The starting design was a 120-residue nanobody modelled against a GIY-YIG nuclease family protein from Hyphomicrobiales. Nothing here was tested at the bench: the structures and all changes in binding are computed predictions.

Target sequence: MQLFAPQDRYTKRDAYPLNHYGAGPFCKFKISNRINESGVYVFVIGDAVHYIGECANLSKRFNMGYGNISPKNCYKGGQETNCRVNNLVCEAATAGREIALWFLSTADYKTIELTLRAANRTAWNRI

Starting nanobody: QVQLVESGGGLVQPGGSLRLSCAASGFTFRRFPMSWVRQAPGEGFEWVSSIFAANLTADGDSAKGRFTTSRDDAKNTLYLQMSNLQPEDTGVYYCATYRVTLGDDYSYSWGQGTQVTVSS

Predicted complex (target, then binder):
């Protein structure tokens, strides 16, 4: 897993403030690009559930989103959630903590994600 | 090397109950969600439920209010408690897991299934 600083490459960085997670830490990571399925995924770090999400294509969500943060997404108006999830993965990996990705492949992923978030809001849904 | 073995199926009357078990080995059971999937004869697969942790479950429409999914991580065992069974619940019930790791490794694993027959 390779550290990087995409926030330093944004051409408009002097015109916009960083978002809450835009200073990093950031690292590049991927999952198999053969996983082109829709579904619901859960990040577990150690024994704790940290994030519940849904996707139309898991490998694209991770490899083109969470695992490779674009410079613009580090700044206000960008995708804060991508930065937050990358920060979490990067911090866990640097600390040597176990990272698990749970995946349920389903076409009904939007409904199932809402159900899981509602059932687990008090657990960690608000990071 | 992943093995999933379902058991507990059988013949029951409408309105009856069954408890299915799935014994898992060959992977770190507690880290991955487990699912129940069923197939009626001549039909496609229907997702029944998934469990991500003891208190983190998702149920398909057919399972809501009638089926309870649980897991015992110490015994590497997944359970499906079915109640108020009806003829449309007849089918082969499979447990399954989808393991995804950072890097390039993943797998789907399915058991052999256990037959549930609901008939008067």
């Amino acid at each position: 897993m390779q550290l990087f600083a995409p926030q330093d490459r944004y051409t408009k960085r002097d015109a916009y403030p960083l978002n809450h997670y835009g200073a990093g830490p950031f690292c590049k990571f991927k999952i198999s690009n053969r996983i082109n399925e829709s579904g619901v995924y859960v990040f577990v770090i150690g024994d704790a559930v940290h994030y519940i999400g849904e996707c139309a294509n898991l490998s694209k969500r991770f490899n083109m989103g969470y695992g490779n943060i674009s410079p613009k997404n580090c700044y206000k108006g960008g995708q804060e959630t991508n930065c937050r999830v990358n920060n979490l993965v990067c911090e866990a990996a640097t600390a040597g903590r176990e990272i698990a990705l749970w995946f349920l492949s389903t076409a009904d992923y939007k409904t199932i994600e809402l159900t899981l978030r509602a059932a687990n809001r008090t657990a960690w849904n608000r990071i | 090397q992943v093995q999933l073995v379902e058991s507990g199926g059988g013949l029951v009357q409408p309105g009856g109950s069954l408890r299915l078990s799935c014994a898992a080995s060959g992977f770190t059971f507690r880290r991955f969600p487990m699912s129940w999937v069923r197939q009626a004869p001549g039909e496609g697969f229907e997702w029944v439920s998934s469990i991500f942790a003891a208190n983190l479950t998702a149920d398909g429409d057919s399972a809501k209010g009638r089926f309870t999914t649980s897991r015992d991580d110490a015994k590497n065992t997944l359970y499906l408690q079915m109640s108020n069974l009806q003829p449309e619940d007849t089918g082969v019930y499979y447990c399954a897991t989808y393991r995804v790791t950072l890097g390039d490794d993943y797998s789907y694993s399915w058991g052999q299934g256990t037959q549930v027959t609901v008939s008067s």

Residues are numbered sequentially along each chain, not by an antibody scheme. The nanobody's CDR3 lay along the target's loop from Phe29 to Ile35 and reached the strand carrying Leu101 and Phe103. CDR2 and framework Trp47 covered a hydrophobic patch formed by target Leu104 and the helical residues Ile112 and Leu116. In CDR1, Arg30 and Arg31 made salt bridges to target Asp47 and Glu98, respectively.

The first variant combined p.Ser50Val in CDR2 with p.Thr101Ala and p.Leu102Val in CDR3. Binder Ser50 had rested on target Leu104, Thr101 had grazed target Ile31, and Leu102 had lain against target Phe29 and Ile99. Predicted binding was weaker. The nanobody could not be placed reliably, so there were no new contacts to read, and no single swap could be blamed.

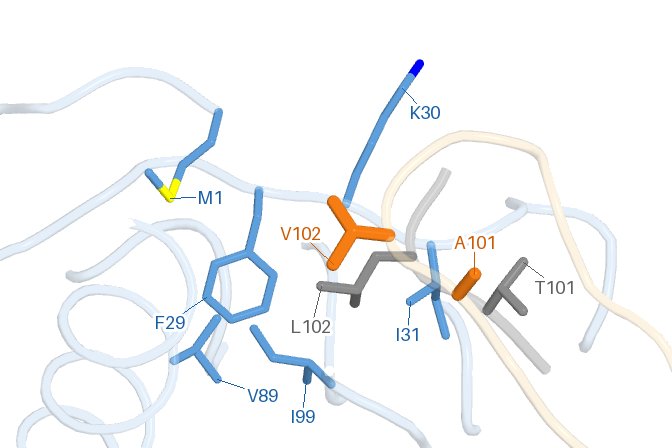
The p.Leu102Val and p.Thr101Ala swaps near target Phe29, Ile31 and Ile99, with old side chains in gray, new ones in orange and target residues in blue. Throughout, dashed lines are the polar contacts of just the one model drawn; only those that persist from model to model count as bonds in the text.

Next came p.Asp104Phe, at a CDR3 residue that only brushed target Ser32. This weakened predicted binding, and the model settled on no trustworthy arrangement. Contacts could not explain the result, though a large hydrophobic ring may be ill suited to a polar spot at the edge of the interface.

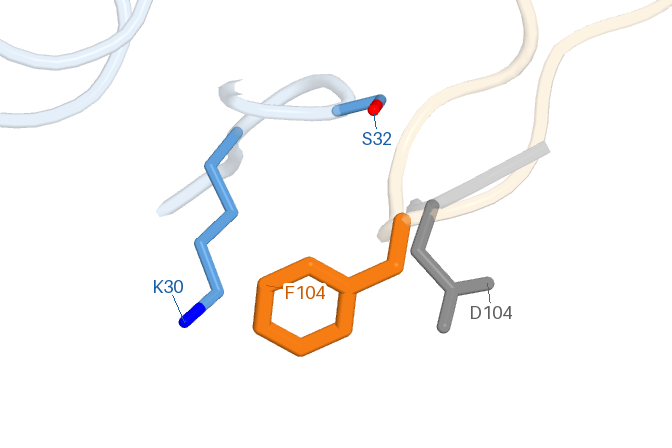
The p.Asp104Phe swap beside target Lys30 and Ser32.

The swap p.Leu102Phe replaced the CDR3 leucine that met target Phe29 and Ile99. Predicted binding was stronger, and this became the best design so far. The ring kept those partners and added target Met1 and Ile31, although binder Val100 lost touch with target Leu101. A broad aromatic side chain probably filled this hydrophobic pocket more completely than leucine had.

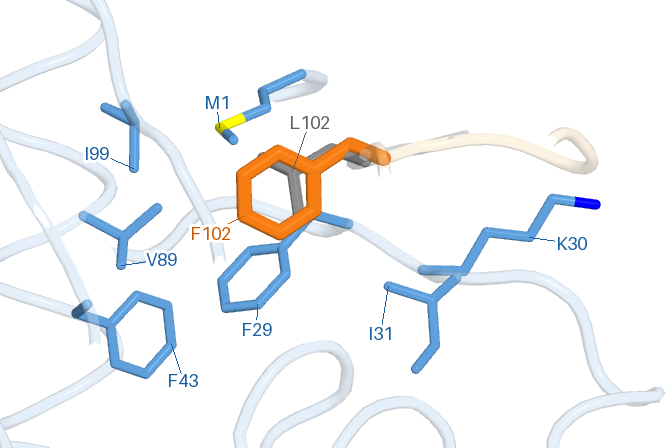
The p.Leu102Phe swap among target Met1, Phe29, Ile31, Val89 and Ile99.

On that background, p.Pro33Phe, p.Phe52Tyr and p.Tyr98Phe were made together. In CDR1, Pro33 had touched target Trp102; in CDR2, Phe52 had contacted target Val42, Trp102, Leu104 and Leu116. In CDR3, Tyr98 had hydrogen-bonded to target Glu37 and leaned on target Phe103 and Ser105. The combination strengthened predicted binding and was carried forward as the best design so far.

The nanobody shifted on the target. Its Phe33 now met target Val42 and Trp102, taking over part of the old Phe52 site, while Tyr52 moved to target Val44, Asp47 and Val49. Binder Phe98 gave up the Glu37 bond, lay against target Ile35 and Phe103, and formed a backbone hydrogen bond with the latter. Binder Phe32 gained target Trp102 and Trp47 gained target Thr115, while Arg30 lost its salt bridge. Wider coverage of the hydrophobic strands plausibly outweighed the lost polar contacts, but this variant could not apportion the credit.

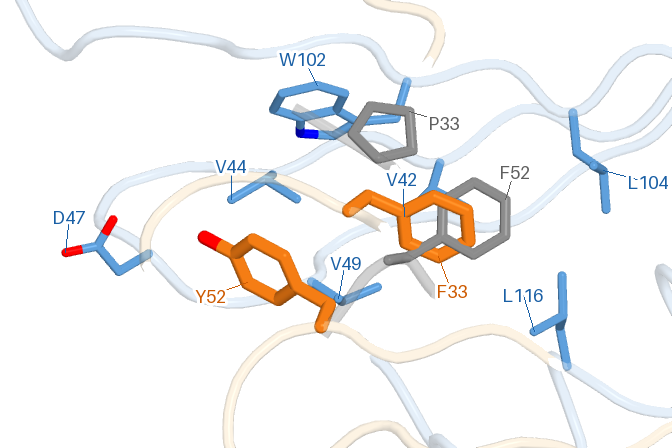
The p.Phe52Tyr and p.Pro33Phe swaps with target Val42, Val44, Asp47, Val49, Trp102 and Leu116.

Another variant brought in p.Tyr52Lys, p.Thr97Leu and p.Phe98Val. Binder Tyr52 had covered target Val44, Asp47 and Val49, Thr97 had skimmed target Trp102, and Phe98 had sat on target Ile35 and Phe103. Predicted binding was far weaker, with no dependable placement of the nanobody. Losing both rings was a plausible cause, although the swaps could not be separated.

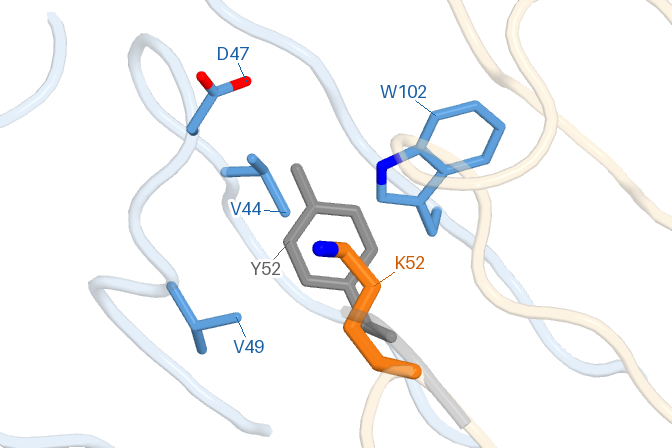
The p.Tyr52Lys swap near target Val44, Asp47 and Val49.

With p.Phe102Val, the change fell on the ring that, in the best design so far, was surrounded by target Met1, Phe29, Ile31, Val89 and Ile99. The result was much weaker predicted binding. Valine reached only Met1, and a new salt bridge from binder Arg99 to target Glu98 did not compensate. A short side chain, however hydrophobic, apparently left most of the pocket empty.

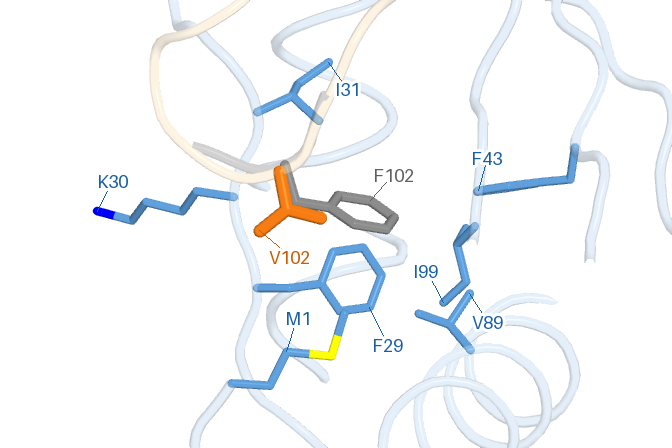
The p.Phe102Val swap among target Met1, Phe29, Ile31, Val89 and Ile99.

The swap p.Phe33Pro restored the starting residue where phenylalanine had contacted target Val42 and Trp102. Predicted binding became far weaker. Proline kept Trp102 but missed Val42; binder Trp47 lost target Thr115, and Tyr52 lost target Asp47, which Arg30 regained. This isolated Phe33 as important alongside Tyr52 and Phe98, probably because its ring spanned neighbouring strands of the target.

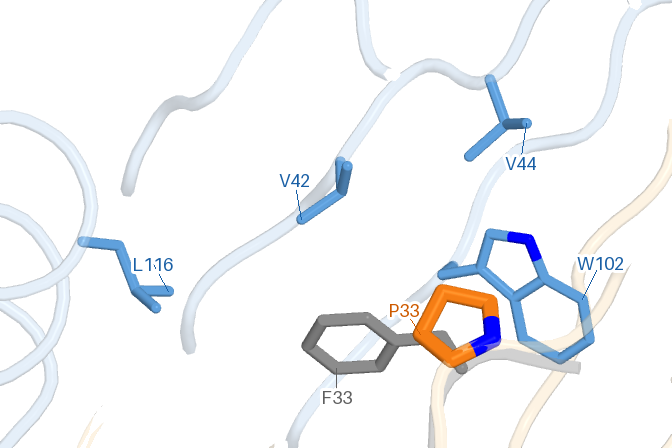
The p.Phe33Pro swap facing target Val42, Val44, Trp102 and Leu116.

In CDR3, p.Phe98Ser exchanged the ring lying on target Ile35 and Phe103 for a small polar group. Binding was predicted to be much weaker. Serine preserved the backbone hydrogen bond to target Phe103 and added another bond to that backbone, but the side-chain packing was gone. Hydrogen bonding seemed a poor substitute for burying this nonpolar surface.

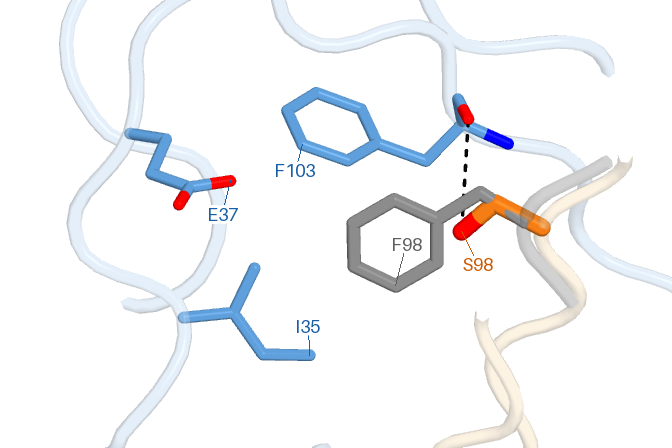
The p.Phe98Ser swap with target Ile35, Glu37 and Phe103.

Back in CDR1, p.Phe33Val altered the residue bridging target Val42 and Trp102. It made predicted binding far weaker. Valine held no consistent contact with the target, and binder Tyr52 traded target Val44 and Asp47 for Leu116. As with proline, the side chain was probably too short, and the rearrangement suggested that Phe33 also helped position CDR2.

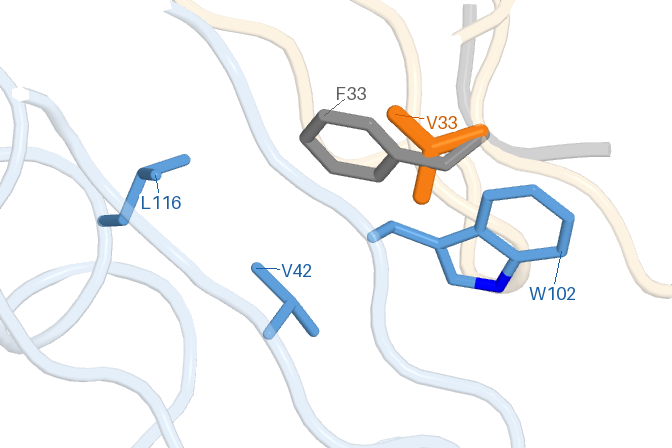
The p.Phe33Val swap opposite target Val42, Trp102 and Leu116.

The swap p.Phe98Ala put a methyl group in place of the side chain that met target Ile35 and Phe103. Much weaker predicted binding followed. Only the backbone hydrogen bond to target Phe103 remained at this position. Since nonpolar alanine fared poorly too, serine's trouble had more likely been the missing ring than the added hydroxyl.

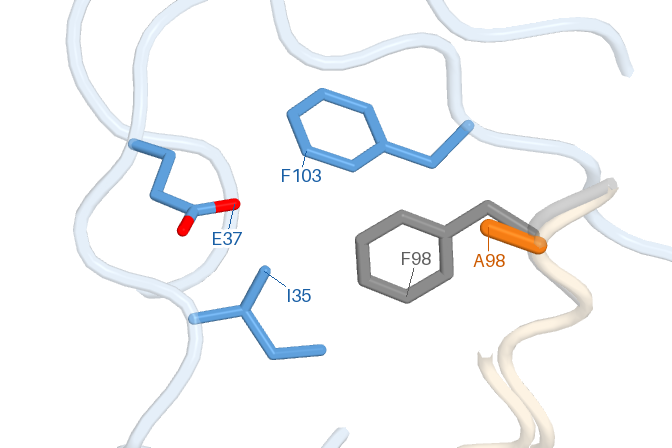
The p.Phe98Ala swap with target Ile35, Glu37 and Phe103.

The next variant joined p.Phe32Arg and p.Ser35Glu in CDR1 with p.Ser50Ala in CDR2. Binder Phe32 had leaned on target Trp102, while both serines had made glancing contact with target Leu104, and Ser50 with Leu116 as well. Predicted binding came out weaker. Arg32 still met target Trp102, Ala50 settled on target Leu104, and Glu35 lay marginally against target Phe103 and Leu104. Binder Asp61 also approached the like-charged target Asp108. That repulsion, or the new charges beside hydrophobic surface, may have been costly, but no swap was isolated.

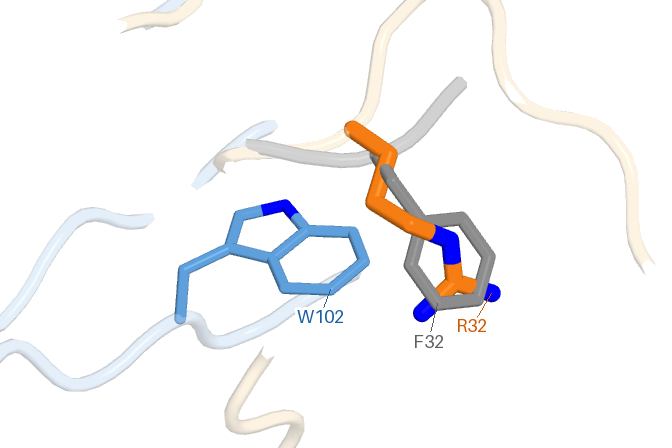
The p.Phe32Arg swap against target Trp102.

Then p.Phe33Leu, p.Arg99His and p.Phe102Leu were tried together. Binder Phe33 and Arg99 had both touched target Trp102, Phe33 had also reached target Val42, and Phe102 had filled the pocket around target Phe29. This variant was predicted to bind far more weakly. Leu33 kept its partners and added target Leu104, and His99 met target Ala100 and Trp102, but binder Leu102 retained only target Phe29. The emptier pocket fitted the earlier results there, though the other swaps may have contributed.

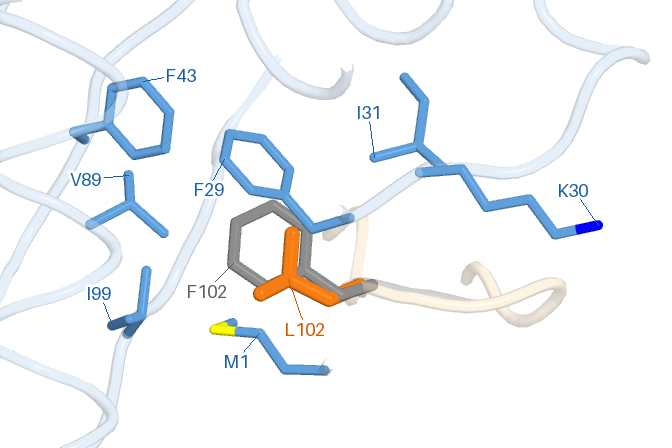
The p.Phe102Leu swap with target Met1, Phe29, Ile31, Val89 and Ile99.

The swap p.Val100Met lengthened a CDR3 residue that nestled against target Ile31, Ile35 and Leu101 and shared a backbone hydrogen bond with Leu101. Predicted binding was much weaker. Methionine kept all of this and even reached target Leu58, so the local contacts did not explain the outcome. Elsewhere, binder Trp47 lost target Thr115 and Asp61 neared target Asp108. Perhaps the longer side chain nudged the nanobody out of place, or supported the strand-like backbone less well than β-branched valine.

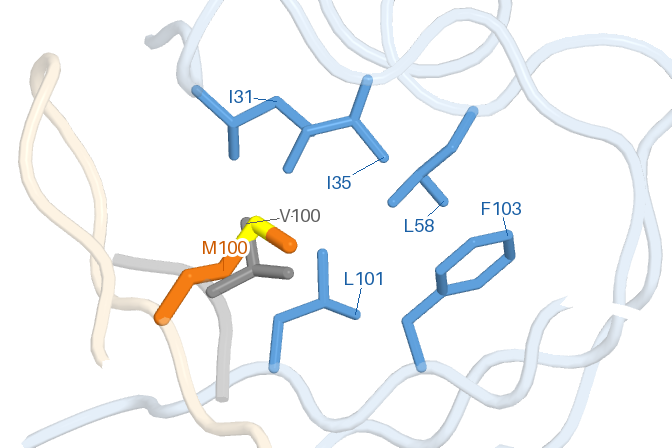
The p.Val100Met swap among target Ile31, Ile35, Leu58, Leu101 and Phe103.

With p.Phe98Leu, an aliphatic side chain replaced the ring on target Ile35 and Phe103. Predicted binding weakened, though less than with serine or alanine. Leucine held both the packing and the backbone bond with target Phe103 but fell short of Ile35. That graded response suggested that the site rewarded hydrophobic bulk able to cover both residues.

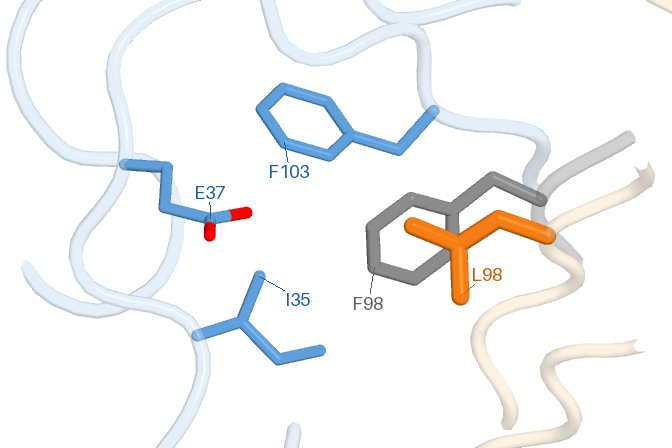
The p.Phe98Leu swap with target Ile35, Glu37 and Phe103.

The swap p.Thr97Ser removed a methyl group from a CDR3 residue in only faint contact with target Trp102. Predicted binding was essentially unchanged, and the swap was not kept. Serine made the same light contact, so the methyl probably contributed little to the interface.

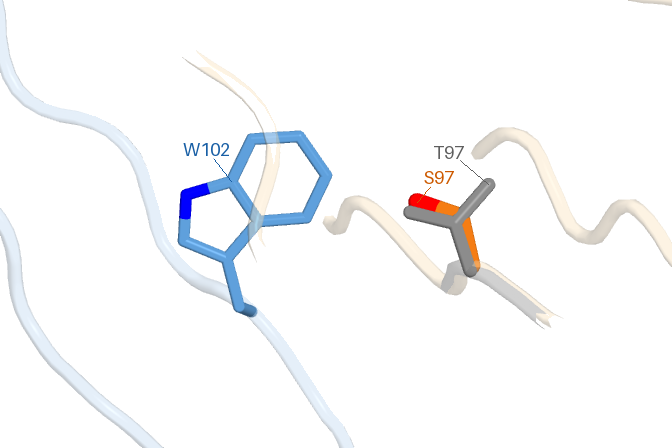
The p.Thr97Ser swap near target Trp102.

Further along CDR3, p.Tyr106Lys replaced a ring resting on target Ser32 and Ile35. Here predicted binding was far weaker. Lysine kept Ile35 but lost Ser32, and binder Trp47 and Tyr52 lost target Thr115 and Asp47, respectively. A flexible, charged chain likely covered this loop less well than a flat ring, and nearby target Arg34 may have disfavored another positive charge.

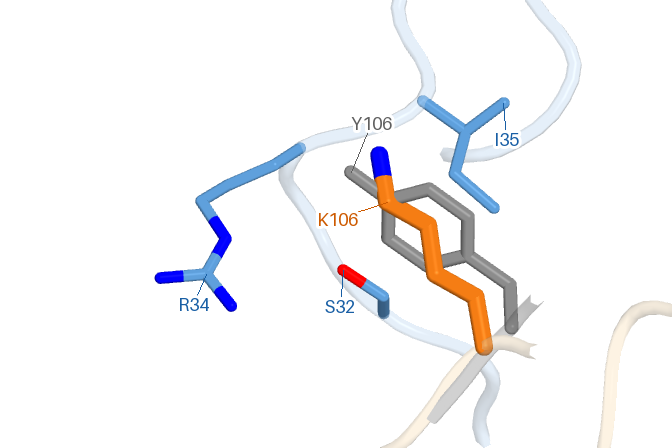
The p.Tyr106Lys swap beside target Ser32, Arg34 and Ile35.

A further variant combined p.Arg31Lys, p.Phe98Ile and p.Phe102Leu. Binder Arg31 had formed salt bridges with target Asp47 and Glu98, Phe98 had covered target Ile35 and Phe103, and Phe102 had occupied the pocket around target Phe29. Together they gave much weaker predicted binding. Lys31 kept only target Glu98, Ile98 lost target Ile35, and Leu102 touched only target Phe29. New salt bridges from binder Arg30 and Arg99 did not make up the difference. Each swap gave up contacts, so the cost may have been shared.

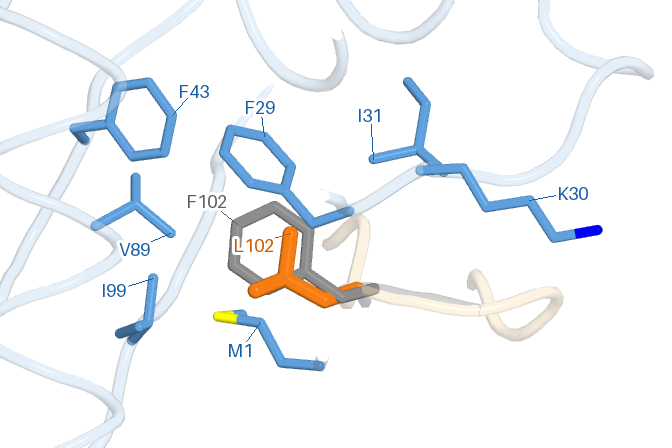
The p.Phe102Leu swap amid target Met1, Phe29, Ile31, Val89 and Ile99.

The best design overall carried p.Pro33Phe, p.Phe52Tyr, p.Tyr98Phe and p.Leu102Phe. Its predicted binding was far stronger than that of the starting nanobody, and its interface was modelled with confidence.

Final nanobody: QVQLVESGGGLVQPGGSLRLSCAASGFTFRRFFMSWVRQAPGEGFEWVSSIYAANLTADGDSAKGRFTTSRDDAKNTLYLQMSNLQPEDTGVYYCATFRVTFGDDYSYSWGQGTQVTVSS

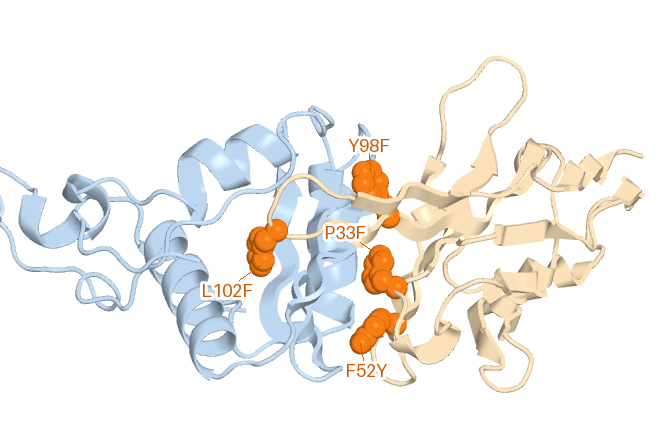
The whole final complex, with the target in pale blue, the binder in pale orange and side chains that differ from the start as orange spheres.

For this target, the predictions favored aromatic rings on hydrophobic surface: binder Phe102 in the pocket of target Met1, Phe29, Ile31, Val89 and Ile99; binder Phe33 across target Val42 and Trp102; binder Phe98 over target Ile35 and Phe103; and binder Tyr106 on target Ser32 and Ile35. At binder position 100 they favored compact valine, with CDR3 backbone hydrogen bonds to the target's strand and loop. Binder Tyr52, Trp47 and Arg31 completed the interface, although their individual worth was never isolated, and position 97 tolerated serine. The predictions argued against smaller side chains at binder positions 33, 98 and 102, methionine at 100, phenylalanine at 104 and lysine at 106. Extra salt bridges or hydrogen bonds did not repay the loss of a well-seated ring.